# Reading a minibinder interface one side chain at a time

The target was the cytotoxic translational repressor of a toxin-antitoxin stability system from the Terrabacteria group.

Target sequence: MPTWDQLQTFRQDLKSLTPAQRKAFRKAVAKFVADLRAAKFRKSLRVKKMSGHEDIWEMTWAPDGRATFQYGDEVQSGEQHIVWRRIGTHDIFDRP

Starting minibinder sequence: DPSFEEYLVRMPSGRIYDVFRLKSGRVFIVAEEPDAAVEAHIRKLFPKAKSVTMLLGLADPDLQ

Backbone model:
């Protein structure tokens, strides 16, 4: 089971989402968690490293919905640790 | 998507929690903050779950 943190920017970004957008993100997170252990993400999540950023990754949760994350130091031994950075539309890539 | 099933679980308090059961047998509870009583209740509802974890910070304000 992964552990995770959320940056303050991510928490602020979440407040800007509609209830429907937050629901879509929660469903994408369920898929993300299901795929994470093997690190073999399904194509619909479009998980990939961000160009120009060594440690920042992106995920798609809706046609115009994007989130960024990084892997952090393990808090629980043997479990991946995820740090959520930003969430919103494609504009978040200006400030990942 | 057949990767998970979503449940809306009503607690005795009347609060509603969004709960996901993955095909792997892992169960997640969406909440704003930790709540051991809620976690224990969900574990009883999913006795075959391989794990039960709270996903914090993703709560729907309309459900809380």
């Amino acid at each position: 089971m992964p552990t995770w943190d959320q940056l303050q920017t991510f928490r602020q970004d979440l407040k800007s989402l509609t209830p429907a957008q937050r629901k879509a993100f929660r469903k994408a997170v369920a898929k993300f968690v299901a795929d994470l252990r093997a690190a073999k993400f399904r194509k619909s999540l479009r998980v990939k490293k961000m160009s120009g950023h060594e440690d920042i990754w992106e995920m798609t949760w809706a046609p115009d919905g994007r989130a960024t994350f990084q892997y952090g130091d393990e808090v629980q031994s043997g479990e991946q640790h995820i740090v959520w950075r930003r969430i919103g539309t494609h504009d978040i890539f200006d400030r990942p | 998507d057949p990767s998970f099933e979503e449940y809306l679980v009503r607690m005795p308090s009347g609060r509603i929690y969004d709960v996901f059961r993955l095909k792997s047998g892992r169960v997640f509870i969406v909440a704003e903050e930790p709540d051991a009583a809620v976690e224990a209740h969900i574990r009883k509802l999913f006795p075959k779950a391989k794990s039960v974890t709270m996903l914090l910070g993703l709560a729907d304000p309309d459900l809380q």

All structures and outcomes described here are computed predictions, and none has been tested experimentally.

## The middle strands and the target helix

The first mutant was Asp18Glu, in the binder's second strand. Asp18 had no contacts to go by, because the starting design could not be placed reliably on the target. The prediction was that Asp18Glu strengthened binding. Glu18 formed salt bridges with the target's Lys23 and Arg26, probably because an extra methylene brought its carboxylate within reach. This mutant became the parent sequence, the base for further changes.

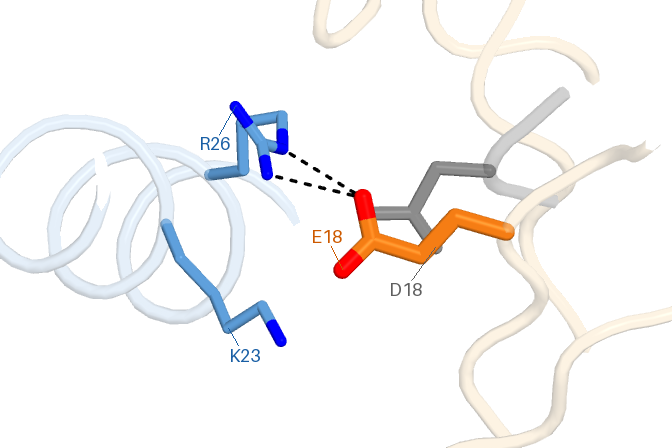
Asp18Glu beside target Lys23 and Arg26, with the old side chain in gray, the new one in orange and target residues in blue. Each close-up shows one of several predicted models, with close polar atoms joined by dashes; the description keeps to bonds found in a majority of the models.

Leu22Tyr changed a residue on the same strand that only grazed the target's Ala30, Lys31, Ala34 and Arg42. For this variant, predicted binding was far worse, and no dependable complex emerged. Light contact apparently did not mean there was room for a rigid aromatic ring.

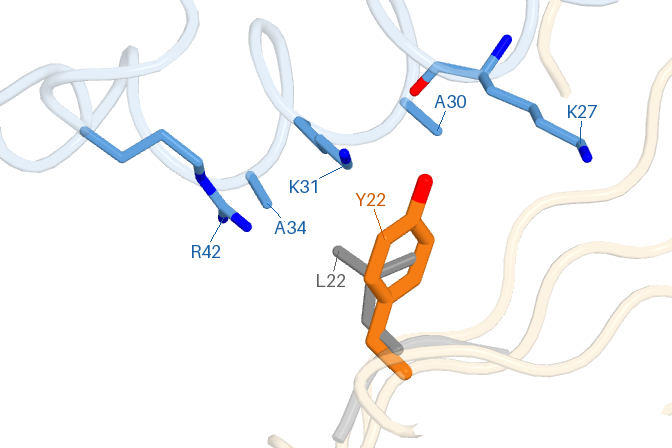
Leu22Tyr laid onto the parent's pose, with target Lys27, Ala30, Lys31, Ala34 and Arg42.

Glu18Gln replaced the acid that paired with target Lys23 and Arg26 with an amide. When it came to this mutation, modeled binding got worse, and the binder's placement became uncertain. Glutamine has about the same reach as glutamate, which suggested that the negative charge mattered as well as the length.

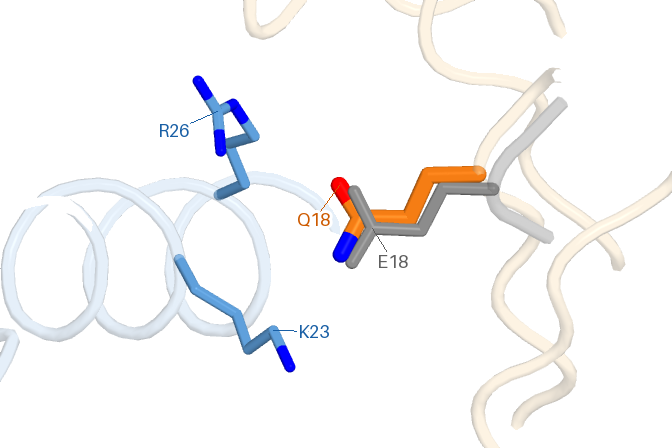
Glu18Gln beside target Lys23 and Arg26.

Phe20Trp enlarged a second-strand ring that lay against the target's Arg26 and Lys27. With it included, the binder was predicted to fall far short of the parent sequence. No reliable arrangement remained, perhaps because the indole was too broad to lie along the hydrocarbon stems of those basic residues.

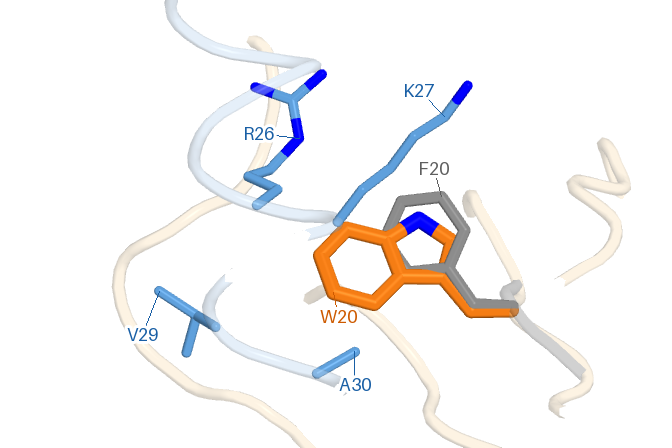
Phe20Trp overlaid on the parent's pose, with target Arg26, Lys27, Val29 and Ala30.

Val30Glu put an acid in the third strand, where valine had rested against target Arg26. The thing to know about this mutation is that it greatly weakened the predicted interaction, leaving no trustworthy pose. Even beside an arginine, the cost of partly burying a charge may have outweighed any attraction.

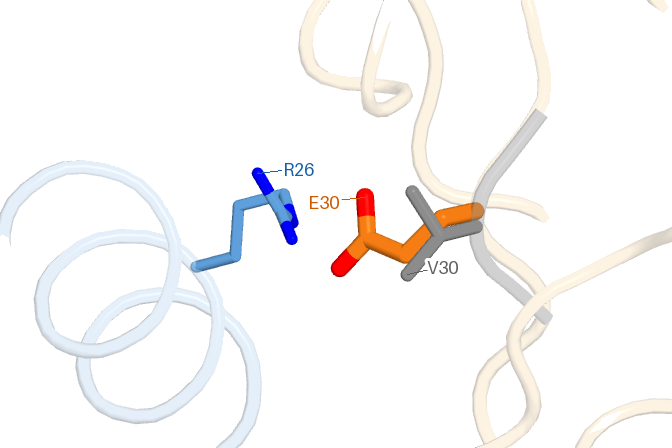
Val30Glu next to target Arg26.

## The fourth strand and its loop

Leu56Tyr altered a fourth-strand residue whose backbone hydrogen-bonded to the target's Trp4. When it was modeled, the complex was destabilized. The backbone bond went to target Gln6 instead, and binder Asp1 gained a salt bridge with target Arg42, while binder Phe20 and Leu55 lost their packing against target Lys27 and Ala30, respectively. The binder seemed to have shifted at the expense of its fit along the helix.

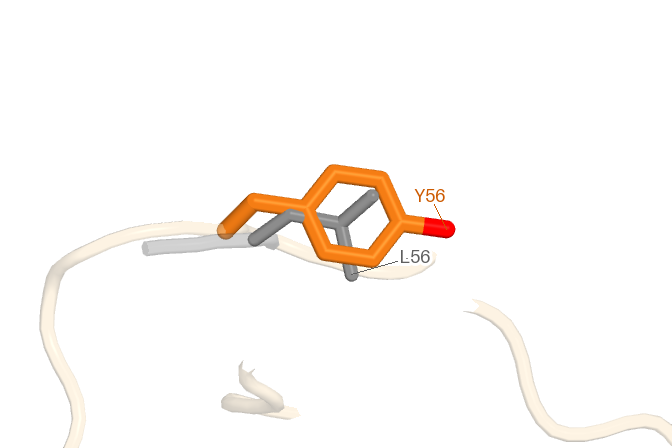
Leu56Tyr with the old binder laid onto the new pose and no target residue close enough to draw.

Leu58Val shortened a loop residue that nestled against target Phe25, Arg26 and Val29 and made a backbone hydrogen bond to that arginine. The computed verdict was that it weakened binding. The binder had no well-defined position, possibly because valine, which branches close to the backbone, could not reach into this patch.

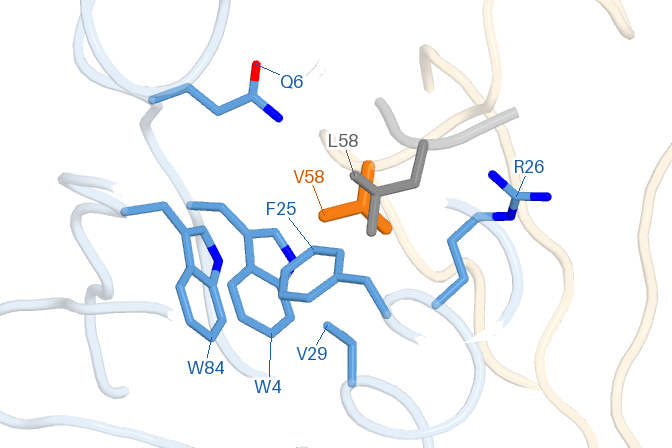
Leu58Val among target Trp4, Gln6, Phe25, Arg26, Val29 and Trp84.

## Charged and nonpolar patches along the helix

Glu18Lys reversed the charge that paired with target Lys23 and Arg26. For this variant, the interface was predicted to bind far worse, and no credible pose was found. Likely repulsion from the two basic residues would explain why lysine cost more than neutral glutamine.

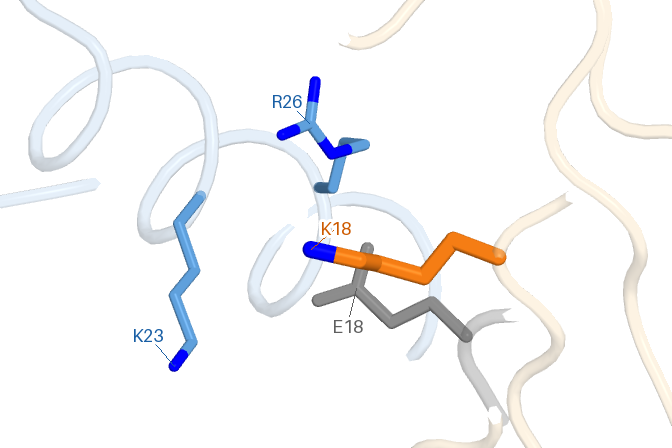
Glu18Lys beside target Lys23 and Arg26.

Phe28Gln removed a third-strand ring that covered the target's Ala30, Val33 and Ala34. Here predicted binding got worse, and the docking became unreliable. Those small nonpolar side chains offer an amide no hydrogen-bonding partners, so glutamine was probably a poor cover for them.

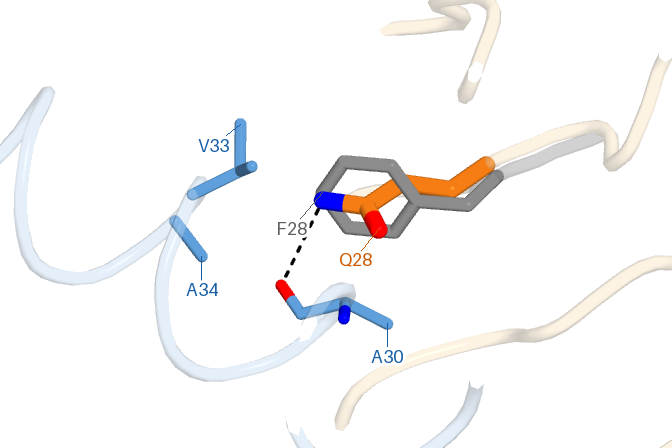
Phe28Gln facing target Ala30, Val33 and Ala34.

Phe28Trp offered the same three target residues a larger ring. As long as it was present, the binder was expected to underperform the parent sequence. There was no firm pose to inspect, but aromatic character alone was apparently not enough.

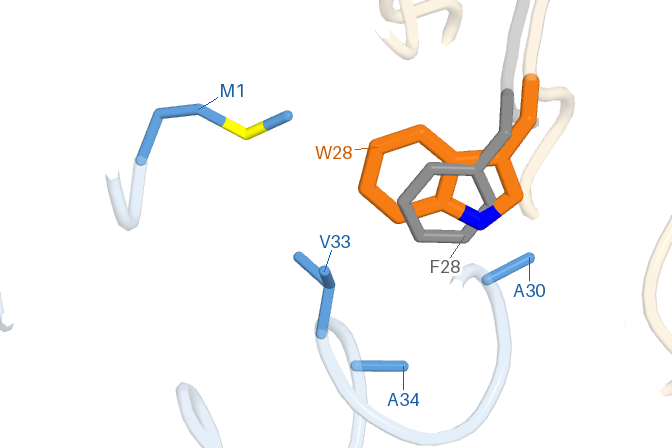
Phe28Trp with target Met1, Ala30, Val33 and Ala34.

Leu58Gln put a polar side chain where leucine had met target Phe25, Arg26 and Val29. Its effect was to weaken the modeled interaction sharply, with no settled placement. It fared worse than valine, suggesting that losing nonpolar character here cost more than losing reach.

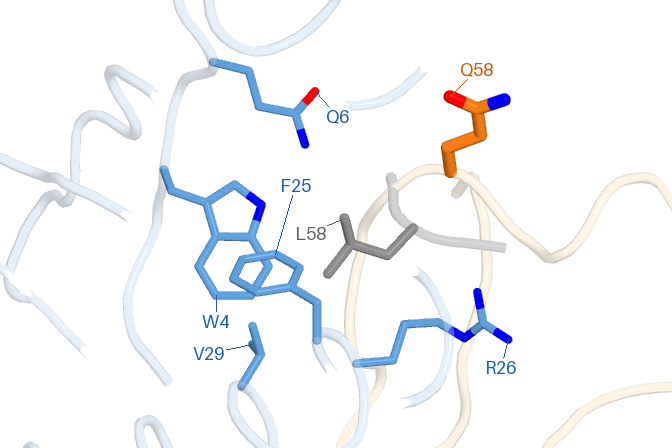
Leu58Gln superimposed on the parent's pose, with target Trp4, Gln6, Phe25, Arg26 and Val29.

Leu58Met presented that same patch with a flexible, still nonpolar chain. Once modeled, this complex was less stable than the parent's. Met58 kept the contacts with target Phe25 and Arg26, including the backbone bond, but missed Val29, and binder Leu56 lost its backbone bond to target Trp4. Leucine's shape may have both filled the site and held the adjoining strand in place.

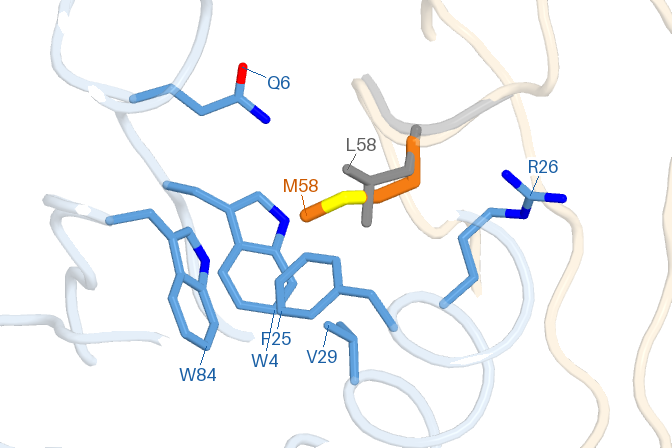
Leu58Met among target Trp4, Gln6, Phe25, Arg26, Val29 and Trp84.

Phe28Asp swapped the ring over target Ala30, Val33 and Ala34 for a short acid. The forecast was much weaker binding, and the binder could not be positioned with any certainty. Aspartate probably added the penalty of a charge against a nonpolar surface to the loss of packing.

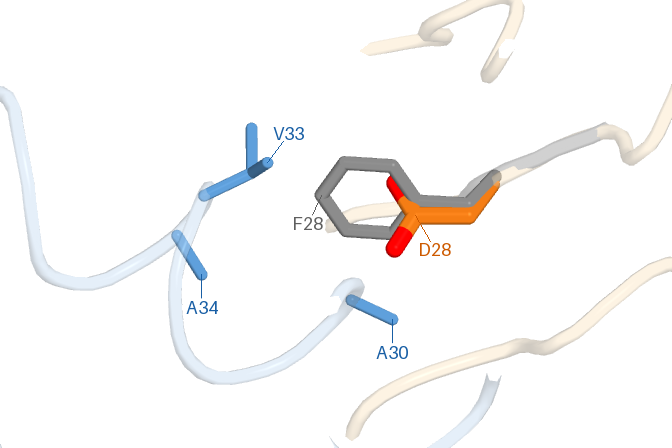
Phe28Asp laid onto the parent's pose, with target Ala30, Val33 and Ala34.

## The binder's N-terminus

Ser3Glu changed a loop residue with no consistent target contact, in a parent sequence that still carried only Asp18Glu. For this variant, predicted binding was far better. Glu3 formed a salt bridge with target Arg42, although binder Leu58 lost its backbone bond to target Arg26. A long acid seemed to reach positive charge that serine had left unused, and the mutation was carried forward.

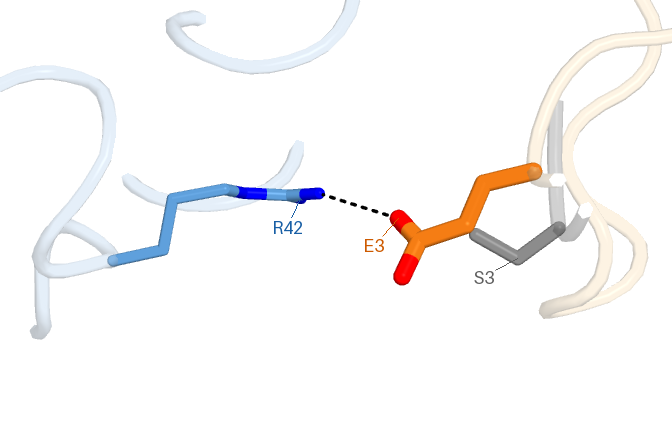
Ser3Glu near target Arg42.

Phe4Leu trimmed a first-strand residue that leaned on target Lys27, Ala30 and Lys31. With this change, modeled binding got better. Leu4 kept only the Lys27 contact, but binder Glu3 gained packing and a salt bridge with target Lys31, plus a hydrogen bond to target Ser44. The binder's own Arg26 also no longer sat close to the like-charged target Arg37. The smaller side chain may have let its neighbor settle in, and it joined the parent sequence.

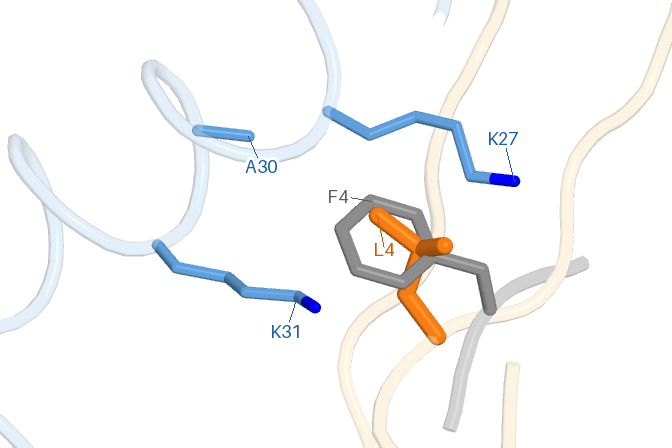
Phe4Leu beside target Lys27, Ala30 and Lys31.

## Around the target's N-terminus

Phe28Trp was tried again in this updated parent, where phenylalanine still covered target Ala30, Val33 and Ala34. With tryptophan included, the binder was predicted to trail the parent sequence. Trp28 touched target Met1, Ala30 and Val33 and hydrogen-bonded to the Ala30 backbone, but left Ala34. Binder Phe20 gained contact with target Ala30, while binder Val30, Leu55 and Leu58 lost their packing against target Arg26, Val33 and Trp4, respectively. Binder Arg26 also moved back near target Arg37. The larger ring probably gained its contacts by disturbing the wider fit.

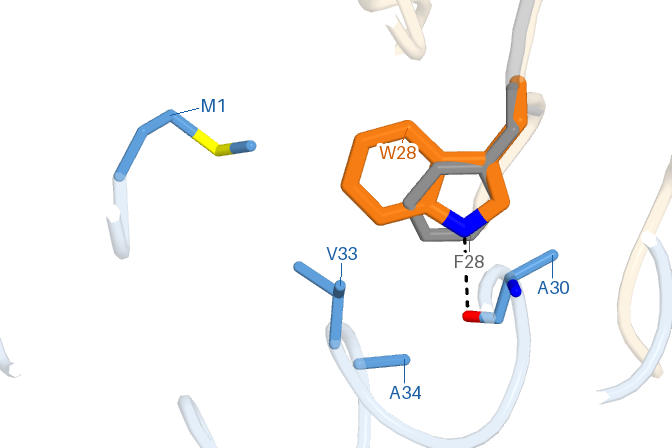
Phe28Trp in the updated parent, with target Met1, Ala30, Val33 and Ala34.

Thr53Gly removed a fourth-strand side chain that rested on target Met1. The upshot was that it left the predicted interaction about the same. Gly53 scarcely reached Met1, and binder Glu3 lost its bond to target Ser44, but binder Phe20 and Phe28 picked up target Ala30 and Met1, respectively. These changes may have canceled out, and the parent sequence kept Thr53.

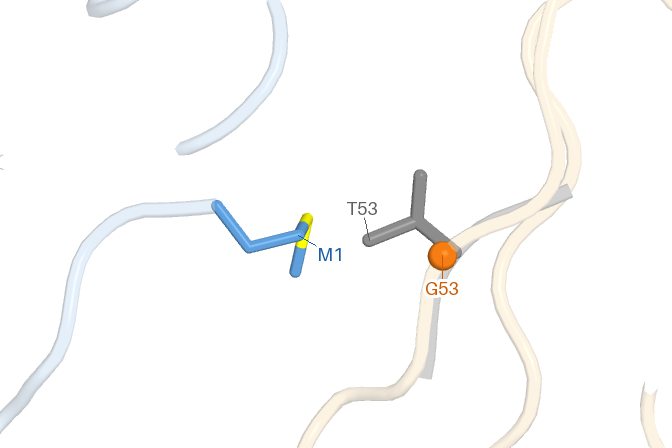
Thr53Gly next to target Met1.

## The whole interface

The best design was Ser3Glu/Phe4Leu/Asp18Glu, which had a confidently modeled interface and was predicted to bind far better than the start.

Final sequence: DPELEEYLVRMPSGRIYEVFRLKSGRVFIVAEEPDAAVEAHIRKLFPKAKSVTMLLGLADPDLQ

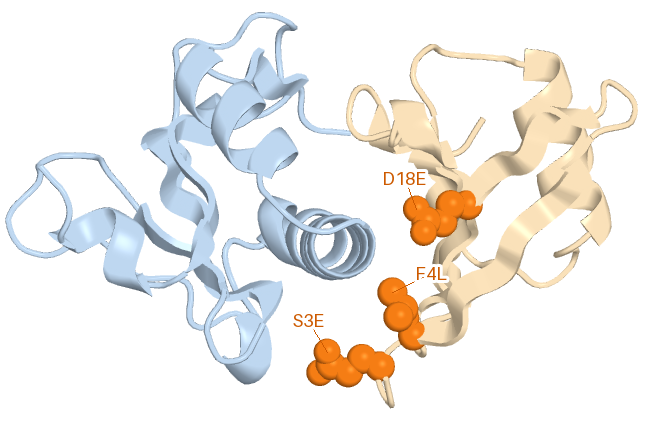
The final complex, with the target in pale blue, the binder in pale orange and the Ser3Glu/Phe4Leu/Asp18Glu side chains as orange spheres.

The predictions favored long acidic side chains facing the target's basic residues. In the final model, binder Glu18 paired with target Arg26, and Glu3 engaged target Lys31 and Ser44. Binder Asp1 and Glu6, neither of which was varied, added salt bridges to the target's lysines. Beside Glu3, leucine was preferred to phenylalanine at position 4.

In the center, the predictions favored closely fitted nonpolar residues on the binder: Phe20 and Val30 against target Arg26, Phe28 over target Ala30, Val33 and Ala34, and Leu58 against target Trp4, Arg26 and Val29. Binder Leu55 extended this packing, and the backbones of Leu56 and Gly57 bonded to target Trp4 and Gln6, while the Thr53 side chain appeared dispensable.

The models argued against a short, neutral or positive replacement for the binder's Glu18, polar groups at positions 28, 30 and 58, larger rings at 20 and 28, and tyrosine at 22 or 56. At position 58, even valine and methionine fell short of leucine, so matching the target's shape appeared to matter along with matching its chemistry.